Editing a nanobody against ribosomal protein uL23

The target is large ribosomal subunit protein uL23 from Verrucomicrobiota: MNEPFDHLQTVLLTEKATLLSEKENQYVFRVAPRANKLEIKRAVEVLFKKTVVNVNTANFAGKKKRERTASFGRRANWKKAIVTLKEGEKLDLV

The starting nanobody, numbered sequentially along its chain, is: QVQLVESGGGLVQPGGSLRLSCAASGFTSSNAYMYWVRQAPGKGPEWLSHMRLANGDTKYTDSVKGRFTISRDNAKNTLYLQMNSLKPDDTAVYYCVALIRGDYLTVYWGQGTQVTVSS

Predicted structure:
Amino acid sequence: MNEPFDHLQTVLLTEKATLLSEKENQYVFRVAPRANKLEIKRAVEVLFKKTVVNVNTANFAGKKKRERTASFGRRANWKKAIVTLKEGEKLDLV
Amino acid sequence: QVQLVESGGGLVQPGGSLRLSCAASGFTSSNAYMYWVRQAPGKGPEWLSHMRLANGDTKYTDSVKGRFTISRDNAKNTLYLQMNSLKPDDTAVYYCVALIRGDYLTVYWGQGTQVTVSS
């Protein structure tokens, strides 16, 4: 029982990602660094009920912060996932 | 900062009712959607219902329409799932999910609460 939700912790949607989604049917997600492409695909398909045809990923280092918060783990690395939906499908960000 | 804590799960007989709660903190409602998702043993996750927090609009998957009701107490920032006429097939771990639109689209998950429908 692999839970696709174990690794899909954030979804990124920036102005750059928004432009991609309007022209190339692609969406940008922020996910846990250990999430693999299959897990990301499955999670997006379940949450949004769409068909994912491709996932590209890139790892990013967590931003360093000055020590004034107890939430130390919030500086963890993250993974950017660019998800392409089936032709004619769009995320309805309802 | 965002936290989602589910509660209200348990053992119930077929035909019974339960109300799940999801205490939410760390975000505002203007660009948020909240979801109920469940995962039964040996099955993949299943979307059940969501609410657009800005206007209260709701949607349900067909298998729970008429039996489950999503609602929210804005003062307590708490999402509810009222589950009636429960069946053994409703046995699953139930998750609260928040989708928050900001500079990034961010998805947060609760830890889940177990619901068991059995004689």
């Amino acid at each position: 029982m692999n839970e696709p939700f174990d690794h899909l912790q954030t979804v990124l949607l920036t102005e750059k990602a928004t432009l991609l989604s309007e022209k190339e049917n692609q969406y940008v997600f922020r996910v846990a660094p250990r999430a693999n492409k299959l897990e990301i695909k499955r999670a997006v398909e379940v949450l949004f009920k769409k068909t994912v045809v491709n996932v590209n990923t890139a790892n990013f280092a967590g931003k360093k912060k000055r020590e004034r918060t107890a939430s130390f783990g919030r500086r963890a690395n993250w993974k950017k996932a660019i998800v392409t939906l089936k032709e004619g499908e769009k995320l309805d960000l309802v | 900062q965002v936290q989602l804590v589910e509660s209200g799960g348990g053992l119930v007989q077929p035909g019974g009712s339960l109300r799940l709660s999801c205490a939410a903190s760390g975000f505002t409602s203007s660009n948020a959607y909240m979801y109920w998702v469940r995962q039964a043993p040996g099955k993949g996750p299943e979307w059940l219902s969501h609410m657009r927090l800005a206007n209260g609009d709701t949607k349900y998957t067909d298998s729970v329409k008429g039996r489950f009701t999503i609602s929210r107490d804005n003062a307590k920032n708490t999402l509810y799932l009222q589950m009636n006429s429960l069946k053994p097939d409703d046995t699953a771990v139930y998750y609260c999910v928040a989708l928050i639109r900001g500079d990034y689209l961010t998805v947060y998950w609760g830890q889940g609460t177990q619901v068991t429908v059995s004689s």

All structures and binding outcomes here are computed predictions, and none has been measured.

Step 1. Y33S is predicted to be harmful, so the starting design remains the running best. The binder's Y33, in CDR1, rests against target L93 and V94 and hydrogen bonds to the V94 backbone. The serine variant has no reliable pose, perhaps because so small and polar a side chain cannot cover this nonpolar surface.

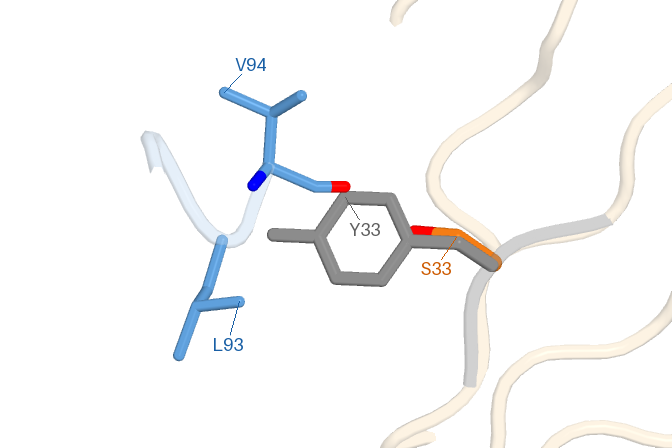
Y33S overlaid on the earlier pose beside target L93 and V94, with the old side chain gray, the new one orange and target residues blue. Only one of the repeated predictions is pictured each time, with dashes for its possible hydrogen bonds; the discussion ignores those that don't recur across predictions.

Step 2. L105R+Y108H, both in CDR3, is predicted to be harmful and is dropped. Binder L105 pairs backbone to backbone with target V11 and nestles against V11, L13 and L93, whereas binder Y108 has no consistent contact. The variant cannot be placed with confidence. A charge among those hydrophobic residues is the likelier problem, though the edits are not separated.

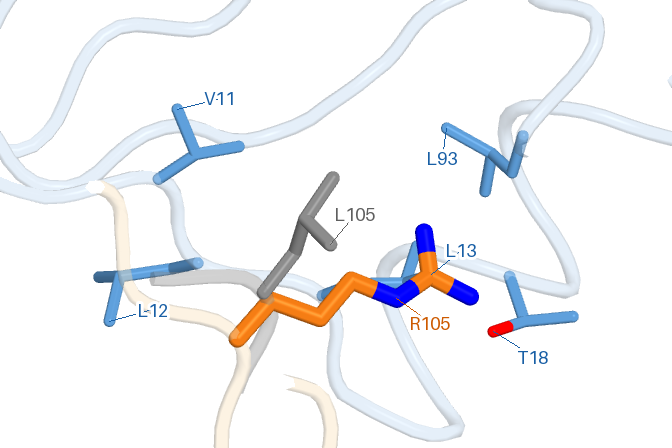
L105R overlaid on the earlier pose near target V11, L13 and L93.

Step 3. L99Y+L105V is also predicted to do harm, and is discarded. Binder L99, in CDR3, lies against target F48. Tyrosine needs more room there, while valine shortens the side chain reaching toward target L13 and L93. Either could explain the lack of a dependable pose.

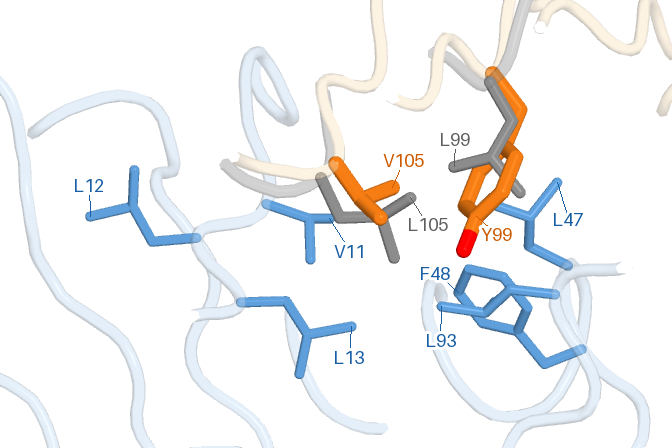
L99Y+L105V with target V11, L13, F48 and L93.

Step 4. For L99I+L105V the prediction is again harmful, and the start is retained. Isoleucine preserves leucine's size and hydrophobicity next to target F48, yet the pose remains uncertain. The valine shared with step 3 may be responsible, but branching near the backbone at binder position 99 could also fit poorly.

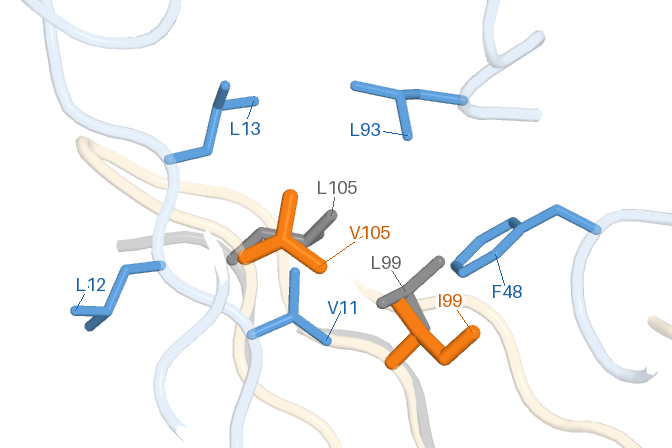
L99I+L105V overlaid on the earlier pose near target V11, L13, F48 and L93.

Step 5. Y35H is predicted to be harmless, with no clear gain, and is not kept. In CDR1, the binder's tyrosine only grazes target L47 and F48, and histidine grazes just L47. Binder V97 gains contact with target L47, possibly offsetting the smaller ring.

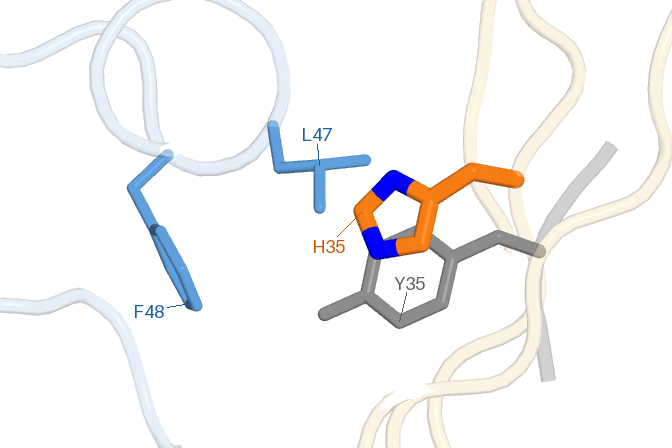
Y35H beside target L47 and F48.

Step 6. Y33T+T106F is predicted to be harmful, leaving the running best unchanged. Threonine removes the ring that meets target L93 and V94, and phenylalanine adds bulk in CDR3 where binder T106 lightly brushes target Q9, T10 and V11. No trustworthy pose emerges. The result resembles step 1, but either edit may contribute.

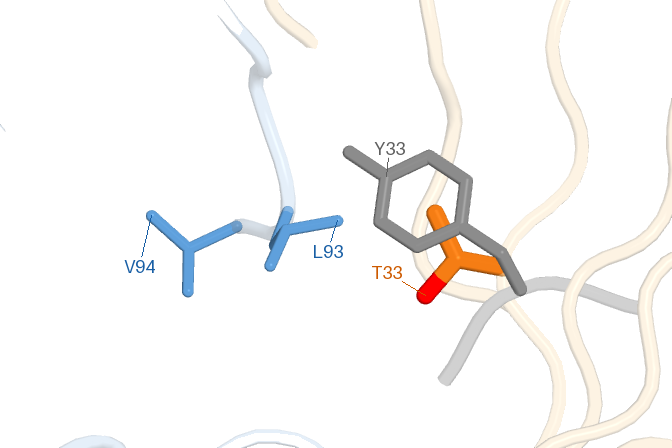
Y33T beside target L93 and V94.

Step 7. Y104D+V107I, in CDR3, is predicted to be helpful and becomes the running best. Binder Y104 lies on target L12 and T14; aspartate instead meets T10 and L12 and hydrogen bonds to the L13 backbone. Binder V107 touches target V11 and L47; isoleucine contacts L8, Q9 and L47 and forms a backbone hydrogen bond with Q9. Binder Y95 also picks up target P4, and binder L99 picks up L47. Together the edits appear to seat CDR3 more closely along the target's strand.

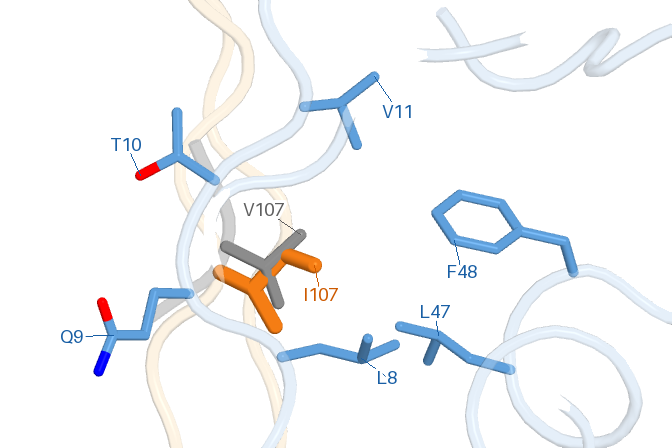
V107I among target L8, Q9, V11 and L47.

Step 8. L99I+D104I is predicted to be very harmful and is set aside. Isoleucine at binder position 104 has no side-chain oxygen to accept a hydrogen bond from the target L13 backbone, and the other edit reshapes the side chain against target L47 and F48. Without a reliable pose, neither explanation can be checked.

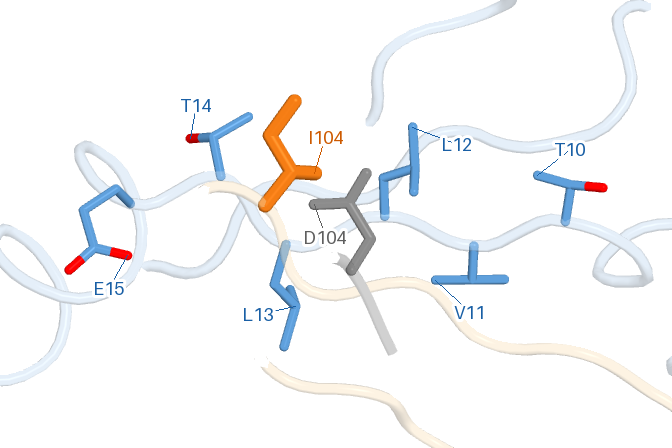
D104I near target T10, L12 and L13.

Step 9. Large harm is likewise predicted for L99N+D104T, so the step 7 design stays. Asparagine brings a polar amide to hydrophobic target L47 and F48, while threonine lacks aspartate's charge and reach toward the target L13 backbone. Both are plausible reasons why the variant finds no convincing placement.

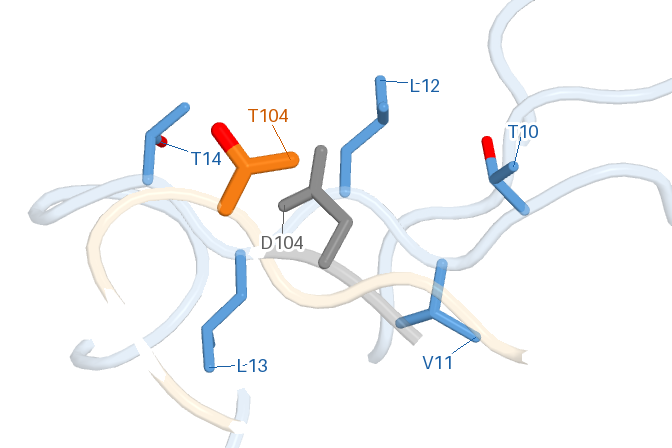
D104T near target T10, L12 and L13.

Step 10. D103Y+T106E is predicted to be helpful, and both CDR3 edits are carried forward. Binder position 103 only skims target L13 before and after. At 106, threonine's faint contact with target Q9 and T10 gives way to a glutamate that rests on T10 and hydrogen bonds to it. Binder L105 gains target F48, while binder P45 loses target P4. The new hydrogen bond is a plausible benefit, though neither edit is tested alone.

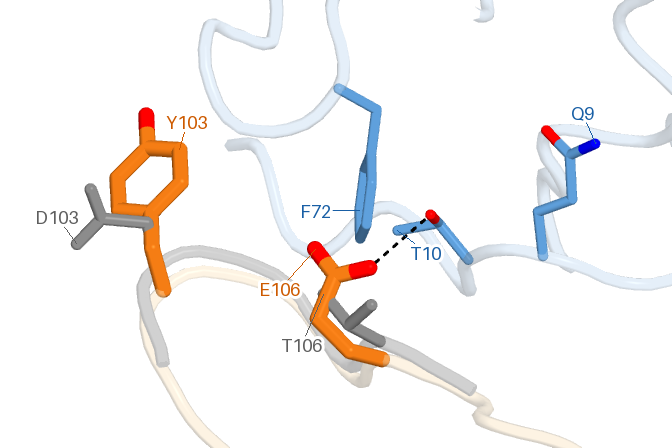
D103Y+T106E with target Q9, T10 and F72.

Step 11. I107P is predicted to be strongly harmful and is not retained. Binder I107 fits against target L8, Q9 and L47 and pairs with the Q9 backbone. Proline has no backbone NH to donate and restricts the chain's shape, so it probably disrupts that pairing. The resulting pose is unreliable.

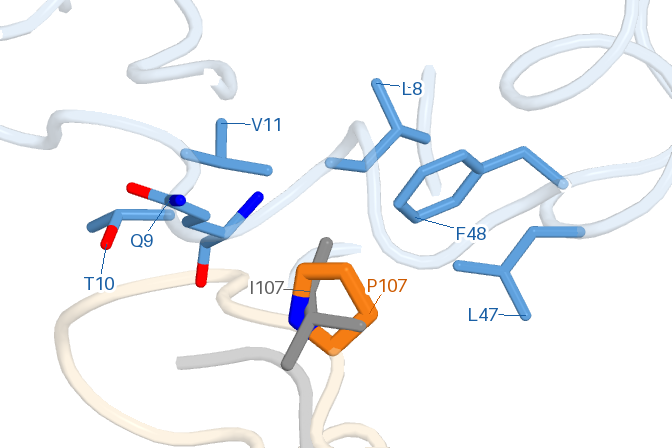
I107P overlaid on the earlier pose near target L8, Q9 and L47.

Step 12. D104Y+E106R is predicted to be very harmful, and the step 10 design stands. Tyrosine returns to target L12 and T14, without the bond to the L13 backbone. Arginine still touches target T10 but no longer hydrogen bonds to it. Binder R101 loses target L13 and binder W109 loses target D6, although binder Y33 gains a bond to the target L93 backbone. This suggests that at least one of the acidic side chains matters.

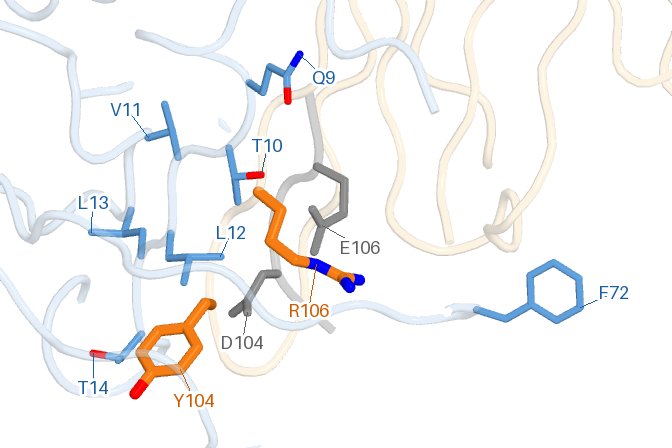
D104Y+E106R along target T10, L12, L13 and T14.

Step 13. R101K+I107M, also predicted to be very harmful, is discarded. Lysine keeps the charge but lacks the flat guanidinium group of binder R101, a CDR3 residue lying against target L13. Methionine replaces a compact, branched side chain with a flexible one beside target L8 and L47. The pose is too uncertain to show which matters more.

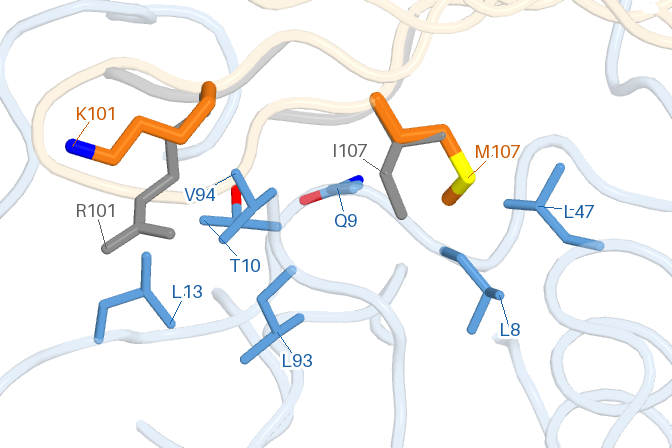
R101K+I107M overlaid on the earlier pose near target L8, Q9, L13 and L47.

Step 14. Y33I is predicted to be helpful and joins the running best. By now the binder's tyrosine rests only on target V94, whereas isoleucine contacts both D92 and V94. Binder R52, in CDR2, gains a salt bridge with target D92, while binder L105 loses target F48. Given the earlier serine and threonine variants, position 33 seems to need hydrophobic bulk, though not necessarily a ring.

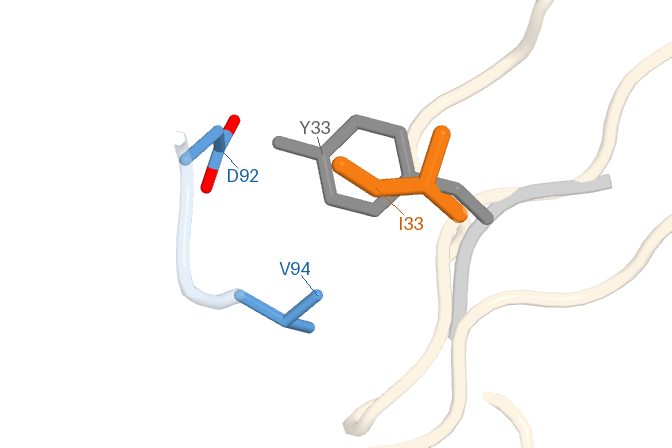
Y33I beside target D92 and V94.

Step 15. Y35H, made on this newer design, is predicted to be helpful and is kept. Tyrosine and histidine both sit against target L47, so the contacts do not explain the gain. The contrast with step 5 suggests that the edit's value depends on the surrounding residues.

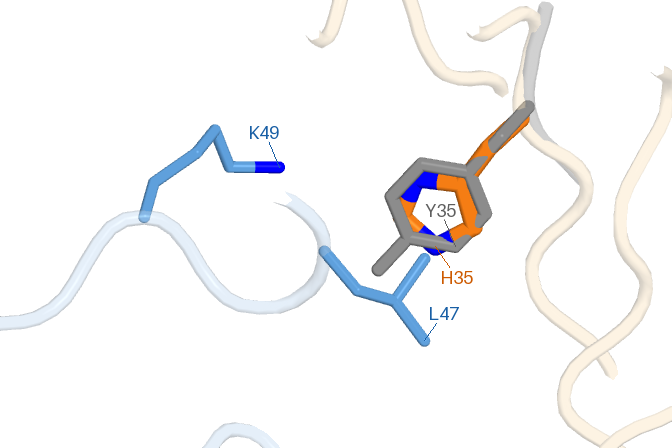
Y35H with target L47 and K49.

Step 16. N31Q is predicted to be harmless but brings no advantage, and is left out. At this CDR1 position both amides make only glancing contact with target V94, so the extra length appears to add little.

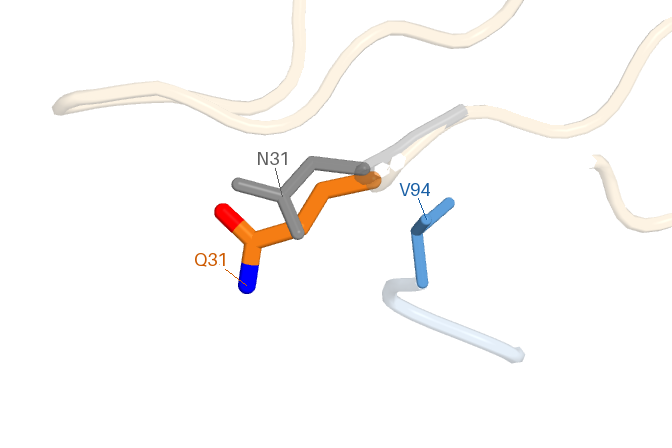
N31Q near target V94.

Step 17. The prediction for N55T is harmless too, and the running best stays as it is. Neither asparagine nor threonine holds a lasting contact with the target from this CDR2 position, which fits the unchanged outcome.

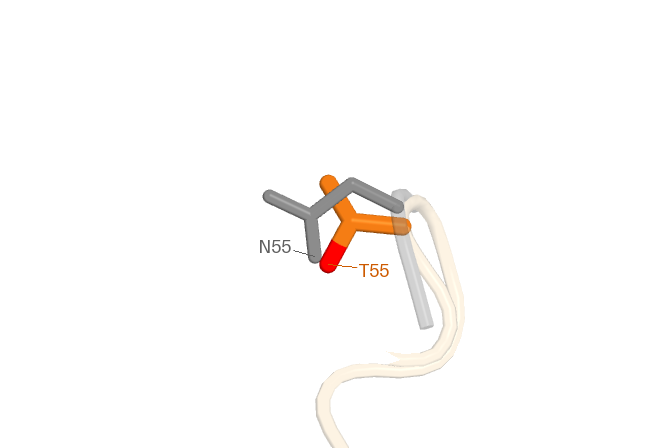
N55T, with no target residue close enough to be drawn.

Step 18. N31Q+A54R is predicted to make no real difference and is not adopted. Glutamine again only brushes target V94. In CDR2, arginine just reaches V94 where alanine has no regular contact, apparently too lightly to matter.

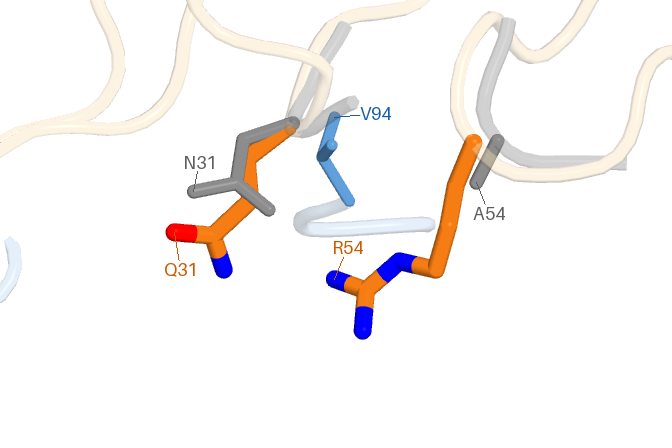
N31Q+A54R near target V94.

The best design overall comes from step 15 and carries Y33I+Y35H+D103Y+Y104D+T106E+V107I. It has a confidently modelled interface and is predicted to bind far better than the start.

Its sequence is: QVQLVESGGGLVQPGGSLRLSCAASGFTSSNAIMHWVRQAPGKGPEWLSHMRLANGDTKYTDSVKGRFTISRDNAKNTLYLQMNSLKPDDTAVYYCVALIRGYDLEIYWGQGTQVTVSS

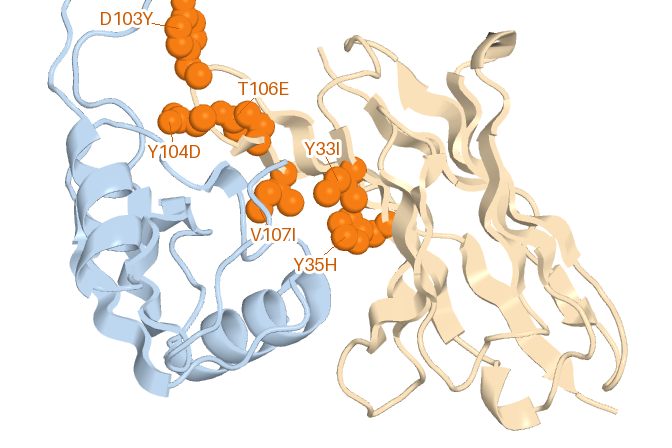
The whole final complex, with the target pale blue, the binder pale orange and side chains that differ from the start as orange spheres.

Against this target, the predictions favor a CDR3 that runs along target residues 9 to 13, with binder L105 and I107 pairing with the backbones of target V11 and Q9. Side chains here alternate in character. Binder D104 and E106 hydrogen bond to the target L13 backbone and T10, respectively. Hydrophobic binder L105 meets target V11, F48, L93 and V94, and I107 meets L8 and L47. Binder V97, L99 and H35 also cover target L47, with L99 extending to F48.

At the target's C-terminus, the predictions favor isoleucine at binder position 33 against V94, supported by binder R52 pairing with target D92 and binder R101 bonding to the target L93 backbone. The unedited framework contributes too: binder V37, P45 and W109 gather around target F5, and binder W47 meets target V46 and K49, with H50 of CDR2 hydrogen bonding to K49.

The clearest things to avoid are serine at binder position 33 and proline at 107. Replacing L99, R101, D104, L105 or E106 also looks risky, although that evidence comes entirely from paired edits. The edits tried at binder positions 31, 54 and 55 are predicted to change little.